Sequence Variants of a Three-Helix Minibinder Against an EthD Domain-Containing Protein

The target was an EthD domain-containing protein from the fungus Monosporascus, and the sequence used may represent one domain of it. The binder was an 85-residue minibinder. Structures and outcomes alike were computed: no binder described here was made or tested, and every effect on binding is a prediction.

Target sequence: MPATLVLAYPRGSNLDLTYYIDKHLPIALPALTRAGLVSWRVSKAAPGRDGQPASHEVFVFFEFEGVEQIARIAAPENAKANKDASEDLPNYSRLPPISWVVEETASAKLWTDVADCPRTGKEGRGRG

Starting design: DDDSAFVSFFFKWMIQVFEQLRRRKGIKDDKLISELKSLVAELESAEAAIKEDKGDKDAKKRLKELADKANDLLAKFLKEIESKQ

In its modelled pose, the starting design met the target mainly through its first helix, with support from its third. Near the beginning of helix 1, binder Phe6 lay against target Leu89, Pro90 and Pro96, and binder Phe9 against target Pro97 and Ser99. Further along, binder Phe10, Trp13, Met14, Val17 and Phe18 covered a largely nonpolar surface that included target Leu5, Ile70, Ala71, Ile73 and Ala74. Binder Gln20 and Leu21 packed on target Val67, and Gln20 also hydrogen-bonded to target Glu103, which formed a salt bridge with binder Arg24. From helix 3, binder Leu74, Ala75 and Leu78 reached target Ala74, Ala75, Pro76, Ala71 and Arg72. Each variant below is compared with the best design before it, called the parent.

Variant 1. Phe6Leu + Gln16Tyr + Leu78Glu altered both binding helices. In the parent, binder Phe6 packed on target Leu89, Pro90 and Pro96, Gln16 made slight contact with target Ser99, and Leu78 packed on target Ala71, Arg72 and Ala75. I would call this combination a clear loser for binding the target, by prediction, and the parent was kept. None of the three new side chains could be placed reliably against the target, so their contacts cannot be compared. The acidic Glu78 probably suited the nonpolar part of its surroundings poorly, but the three effects were not separated.

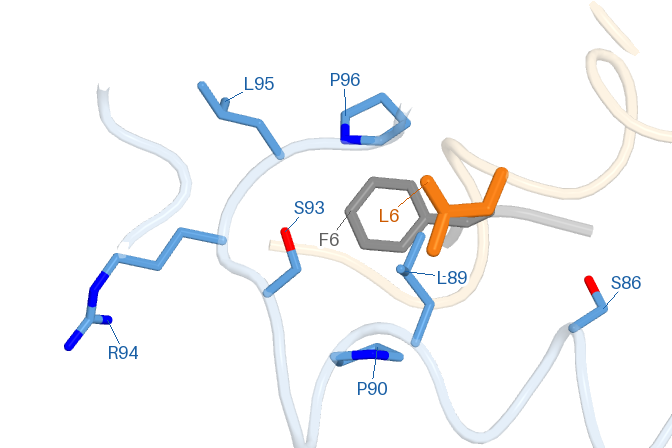
Close-up of Phe6Leu, with the old side chain in gray, the new one in orange and target residues, including Leu89, Pro90 and Pro96, in blue. Only one of the repeated predictions is pictured each time, with dashes for its possible hydrogen bonds; the text goes by what most predictions agree on, which may be fewer bonds.

Variant 2. Consider Asp1Asn + Ala5Ser + Val7Leu, all near the start of the binder. Asp1 and Ala5 had no steady target contact, while Val7 lightly touched target Ser86. Relative to the parent, the predicted affinity was raised, and all three substitutions were carried forward. Asn1 now brushed target Pro90, Ser5 still touched nothing steadily, and Leu7 reached both target Lys83 and Ser86. The larger nonpolar side chain at position 7 may have helped, though the gain belongs to the set.

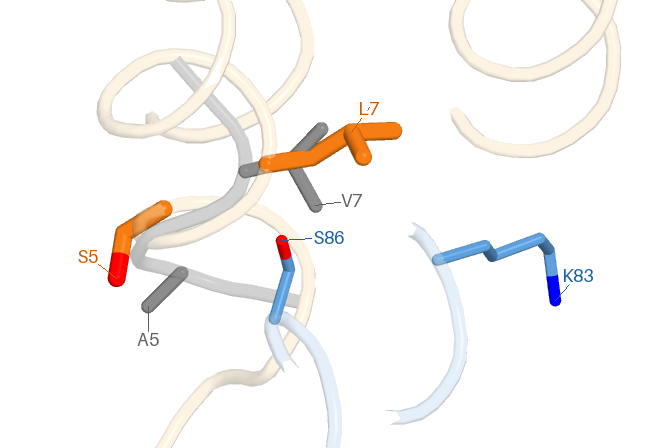
Close-up of Val7Leu and Ala5Ser, with target Lys83 and Ser86.

Variant 3. Gln16Tyr was made alone, replacing a binder glutamine that only grazed target Ser99. With tyrosine installed, the binder was predicted to prove inferior, so Gln16 was retained. Tyr16 packed on target Trp100 and Val101, but binder Gln20 lost its packing on target Val67 and its hydrogen bond to target Glu103, while Phe6 gave up target Pro96. The bulk of the aromatic ring probably cost more in neighboring contacts than it supplied.

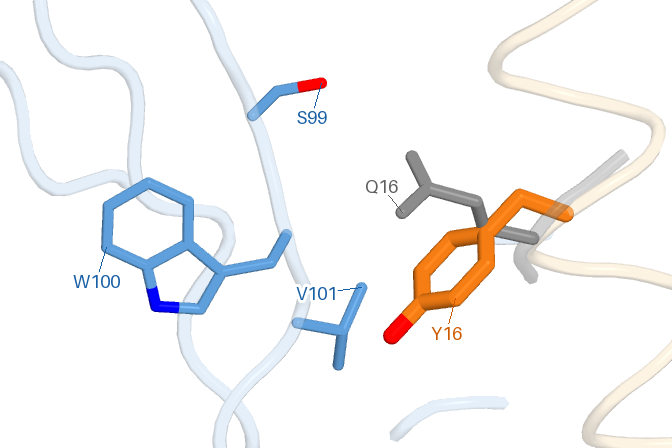
Close-up of Gln16Tyr, with target Ser99, Trp100 and Val101.

Variant 4. Phe10Trp + Ala75Gln enlarged one side chain on each binding helix. Binder Phe10 had packed on target Ile73 and Asn82, and Ala75 on target Pro76. Versus the parent, this variant was predicted to bind much worse, and neither substitution was kept. Trp10 held the old contacts and added target Ala74; Gln75 kept Pro76 and its side chain hydrogen-bonded to the backbone of target Ala74. Meanwhile, binder Met14 lost target Ala74 and Gln20 lost target Val67. Added bulk may have disturbed this packing, but which substitution was responsible remains unknown.

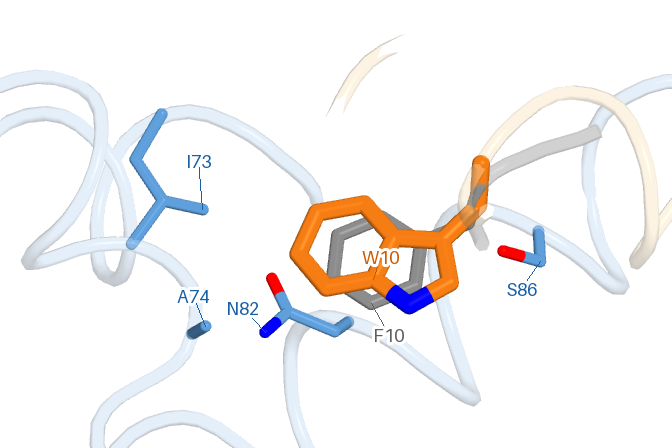
Close-up of Phe10Trp, with target Ile73, Ala74, Asn82 and Ser86.

Variant 5. Phe10Lys + Trp13Asp + Glu82Val changed two aromatic residues and one acidic residue. In the parent, binder Phe10 packed on target Ile73 and Asn82, Trp13 on target Leu5 and Ile73, and Glu82 formed a salt bridge with target Arg72. I would call the combination a marked loser for predicted binding; the parent stood. Lys10 only grazed target Ala85 and Ser86, Asp13 hydrogen-bonded to target Ser99, and Val82 made no steady contact. Putting charge where aromatic side chains had met nonpolar residues was probably unfavorable, although the separate contributions cannot be assigned.

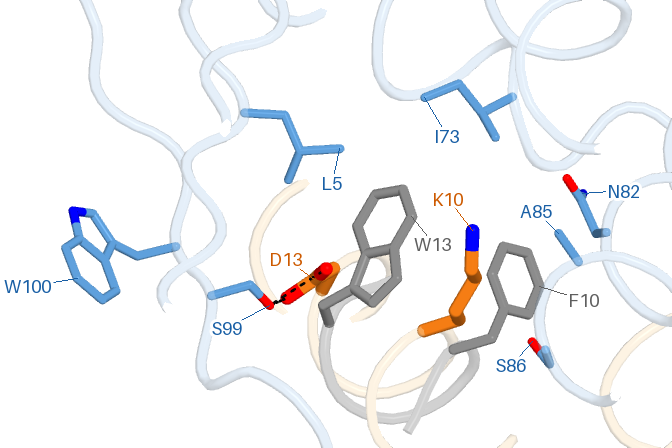
Close-up of Trp13Asp and Phe10Lys, with target residues including Leu5, Ile73, Asn82, Ser86 and Ser99.

Variant 6. Consider Phe9Glu, which replaced an aromatic ring packed on target Pro96 and Pro97 with an acidic side chain. Relative to the parent, predicted affinity was neither raised nor lowered, and Phe9 was retained. Glu9 kept only a light touch on target Pro96. The contacts do not explain why so much lost packing carried no predicted cost.

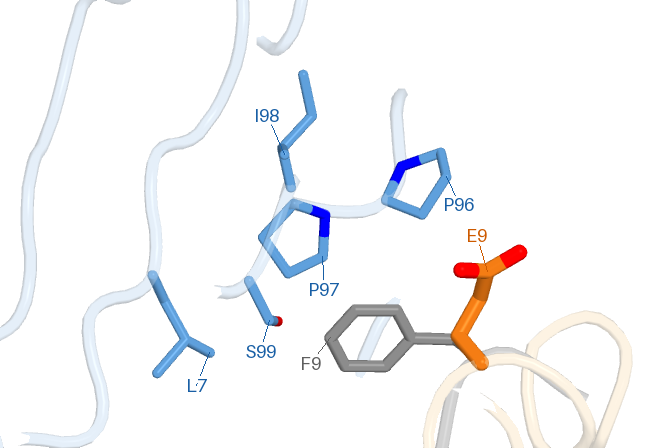
Close-up of Phe9Glu, with target Pro96, Pro97 and Ser99 among the residues drawn.

Variant 7. Leu7Ile changed the shape of a nonpolar side chain that lightly touched target Lys83 and Ser86. With isoleucine installed, the binder was predicted to prove equivalent to the parent, which remained in place with Leu7. Ile7 packed on target Glu87 instead. The two side chains are similar in size and polarity, which probably accounts for the small effect.

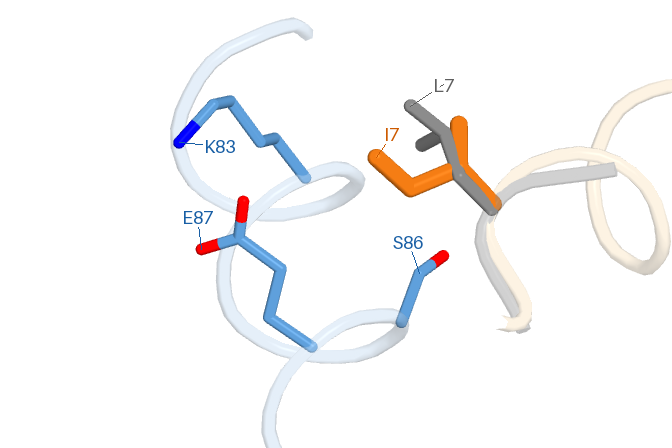
Close-up of Leu7Ile, with target Lys83, Ser86 and Glu87.

Variant 8. Asp3Gly + Phe9Leu + Asn71Gln combined changes in the leading loop, helix 1 and helix 3. Binder Asp3 had sat near the like-charged target Glu87, Phe9 had packed on target Pro96 and Pro97, and Asn71 had lightly touched target Ala79. Versus the parent, the variant was predicted to bind about equally well, and none of its substitutions was adopted. Gly3 had no steady contact, Leu9 kept target Pro96, and Gln71 packed on target Ala79 while its side chain hydrogen-bonded to the backbone of target Ala74. Relief of like charge and the new polar contact may have offset the reduced packing at position 9, but this was not isolated.

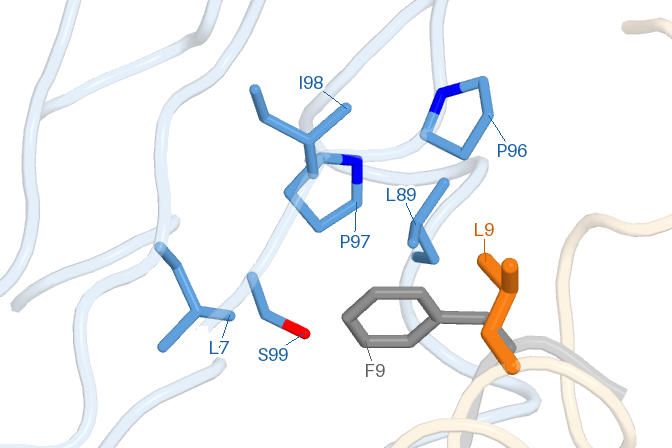
Close-up of Phe9Leu, with target Leu89, Pro96, Pro97 and Ser99 among the residues drawn.

Variant 9. Gln16Arg replaced the same neutral glutamine beside target Ser99 with a longer, positively charged side chain. I would call this substitution a winner for predicted binding to the target, and Arg16 entered the parent. Its side chain hydrogen-bonded to target Ser99, including that residue's backbone, where glutamine had made only slight contact. The stronger polar engagement probably contributed to the gain.

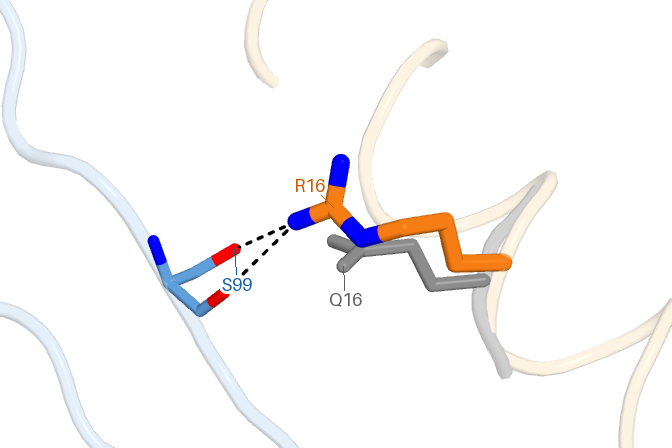
Close-up of Gln16Arg, with target Ser99.

Variant 10. Consider Phe9Ala, made in the parent that now carried Arg16. Binder Phe9 packed on target Pro97 there. Relative to that parent, predicted affinity was lowered, and phenylalanine stayed. Ala9 had no steady target contact. Alanine was probably too small to maintain the contact, whereas glutamate and leucine had each still reached target Pro96 in the earlier parent.

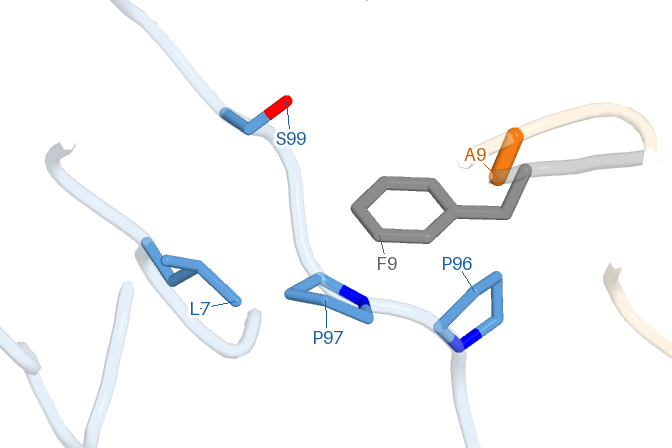
Close-up of Phe9Ala, with target Leu7, Pro96, Pro97 and Ser99.

Variant 11. Met14Lys placed a positive charge where binder Met14 had packed on target Ala71 and Ala74. With lysine installed, the binder was predicted to prove inferior, and Met14 was kept. Lys14 made only light contact with target Ile73, Ala74 and Asn82. Nearby, binder Phe10 exchanged target Ile73 and Asn82 for Ser86 and Leu89. A charged side chain was probably a poor substitute for methionine against the alanines.

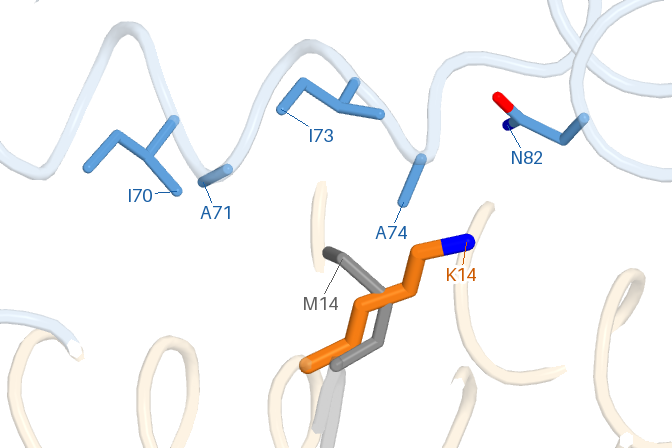
Close-up of Met14Lys, with target Ile70, Ala71, Ile73, Ala74 and Asn82.

Variant 12. Asp2Asn + Trp13Leu removed a negative charge from the leading loop and an aromatic ring from helix 1. Binder Asp2 had brushed target Pro90, and Trp13 had packed on target Leu5, Ile70 and Ile73. Versus the parent, this variant was predicted to bind better, so both substitutions were carried forward. Asn2 lightly touched target Pro90 and Arg94, while Leu13 kept only Leu5. Leucine preserved a nonpolar side chain at position 13, but the contacts do not explain the improvement, and neither substitution can claim it alone.

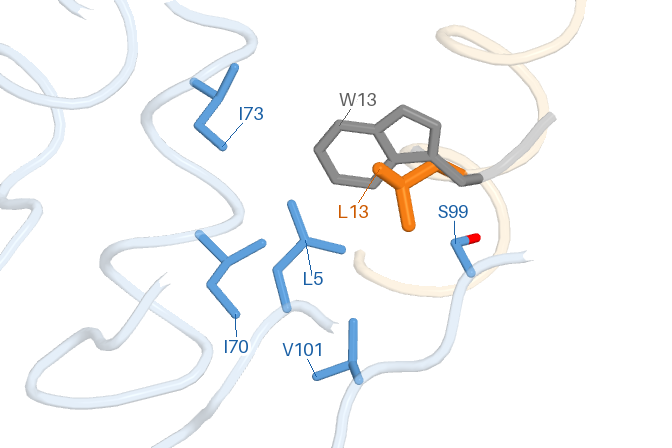
Close-up of Trp13Leu, with target Leu5, Ile70, Ile73, Ser99 and Val101.

Variant 13. Phe6Ile replaced an aromatic residue that packed on target Leu89, Pro90 and Pro96. I would call this substitution neutral for predicted binding to the target; Phe6 remained in the parent. Ile6 retained packing only on target Leu89. Its nonpolar character may have preserved enough of the original role, despite the smaller contact.

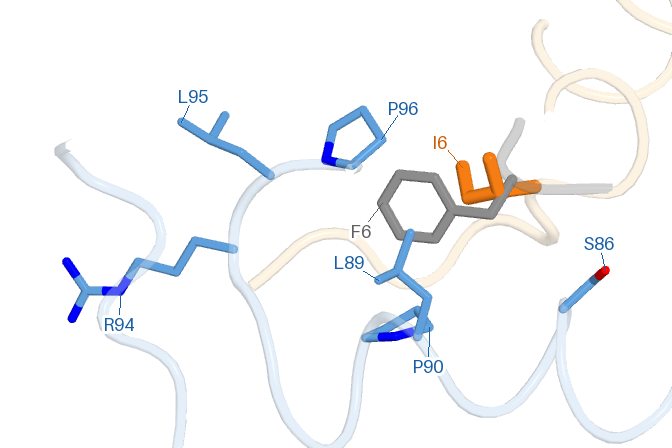
Close-up of Phe6Ile, with target Ser86, Leu89, Pro90, Arg94, Leu95 and Pro96.

Variant 14. Consider Asn2Glu + Phe18Leu + Glu82Lys. In the parent, binder Asn2 brushed target Pro90 and Arg94, Phe18 packed on target Ala71 and Ala74, and Glu82 formed a salt bridge with target Arg72. Relative to the parent, predicted affinity was lowered, and all three original residues were retained. Glu2 lay near the like-charged target Glu87, Leu18 barely met target Ala71, and Lys82 had no steady contact. Unfavorable charge placement probably contributed, but the smaller residue at position 18 changed at the same time.

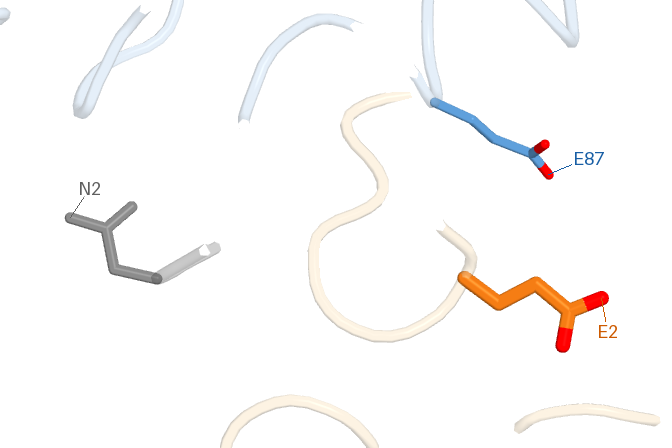
Close-up of Asn2Glu near target Glu87, with the old binder laid onto the new pose.

Variant 15. Met14Val + Leu21Met exchanged nonpolar residues for other nonpolar residues. Binder Met14 had packed on target Ala74, and Leu21 on target Val67 and Glu68. With both installed, the binder was predicted to prove far inferior, and the parent was unchanged. Val14 and Met21 kept those same contacts, while binder Phe10 lost target Ile73 and Phe18 lost target Ala71. These losses may have mattered, but they do not fully explain so large a decline, nor show which substitution caused it.

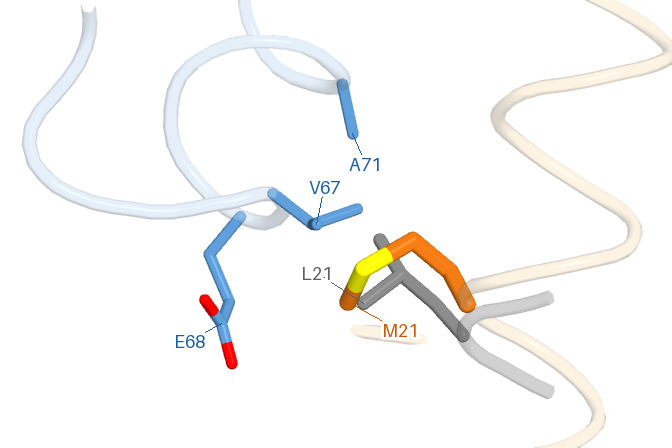
Close-up of Leu21Met, with target Val67, Glu68 and Ala71.

Variant 16. Leu78Met + Glu82Phe altered neighboring contacts on helix 3. Binder Leu78 had packed on target Ala71, Arg72 and Ala75, and Glu82 had formed a salt bridge with target Arg72. Versus the parent, the variant was predicted to bind equally well, and neither substitution was adopted. Met78 packed on target Arg72, Ala74 and Ala75; Phe82 packed on target Glu68, Ala71 and Arg72, while binder Ala75 lost target Pro76. New aromatic packing may have compensated for the lost salt bridge.

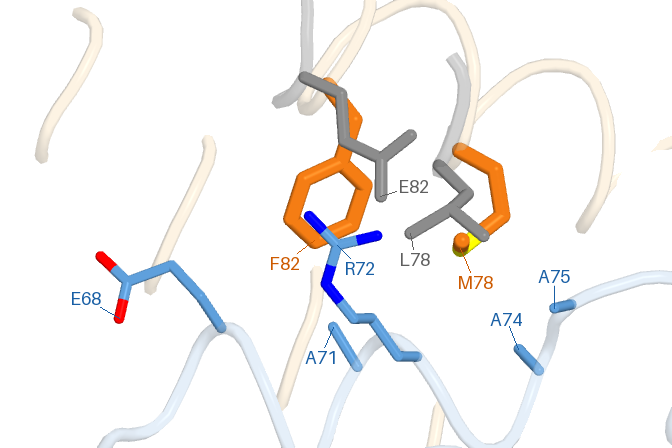
Close-up of Leu78Met and Glu82Phe, with target Glu68, Ala71, Arg72, Ala74 and Ala75.

The best design was therefore the parent established by variant 12, carrying Asp1Asn, Asp2Asn, Ala5Ser, Val7Leu, Trp13Leu and Gln16Arg. It was predicted to bind far better than the starting design, and its modelled interface was well defined.

Final design: NNDSSFLSFFFKLMIRVFEQLRRRKGIKDDKLISELKSLVAELESAEAAIKEDKGDKDAKKRLKELADKANDLLAKFLKEIESKQ

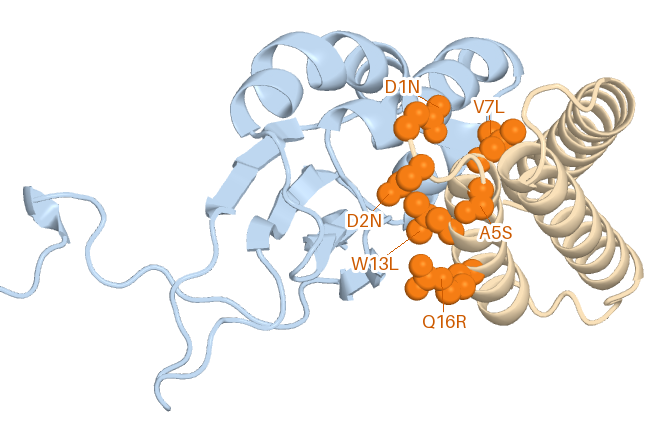
The whole final complex, with the target in pale blue, the binder in pale orange and side chains that differ from the start shown as orange spheres.

What this target wants from a binder

The predictions favor a largely nonpolar helix 1 with polar contacts at selected positions. Phe6 suits the target's Leu89 and proline region, although isoleucine was tolerated. Position 7 accepts leucine or isoleucine. At position 9, phenylalanine, glutamate and, in combination, leucine were all compatible with similar predicted binding, but alanine should be avoided. Phe10 is best retained: both combinations that replaced it fared much worse, though neither isolated its role. Leucine is favored at position 13 within the final set, while the aspartate-containing combination was unfavorable.

Met14 belongs against target Ala71 and Ala74. Lysine there was predicted to weaken binding, and valine appeared in a much poorer pair. Arginine is preferred at position 16, where it engages target Ser99; tyrosine was unfavorable. Phe18 and Leu21 supply nonpolar packing, but their replacements were tested only in combinations. Gln20 and Arg24 add polar contacts with target Glu103 and were never substituted, so their importance remains untested.

On helix 3, Leu74, Ala75 and Leu78 support the nonpolar contact. Methionine at 78 was tolerated alongside phenylalanine at 82, whereas glutamate at 78 and glutamine at 75 occurred in much poorer combinations. Glu82 can pair with target Arg72, but its salt bridge may be replaceable by aromatic packing. Near target Glu87, added negative charge is best avoided, with the caution that this advice rests on combined substitutions.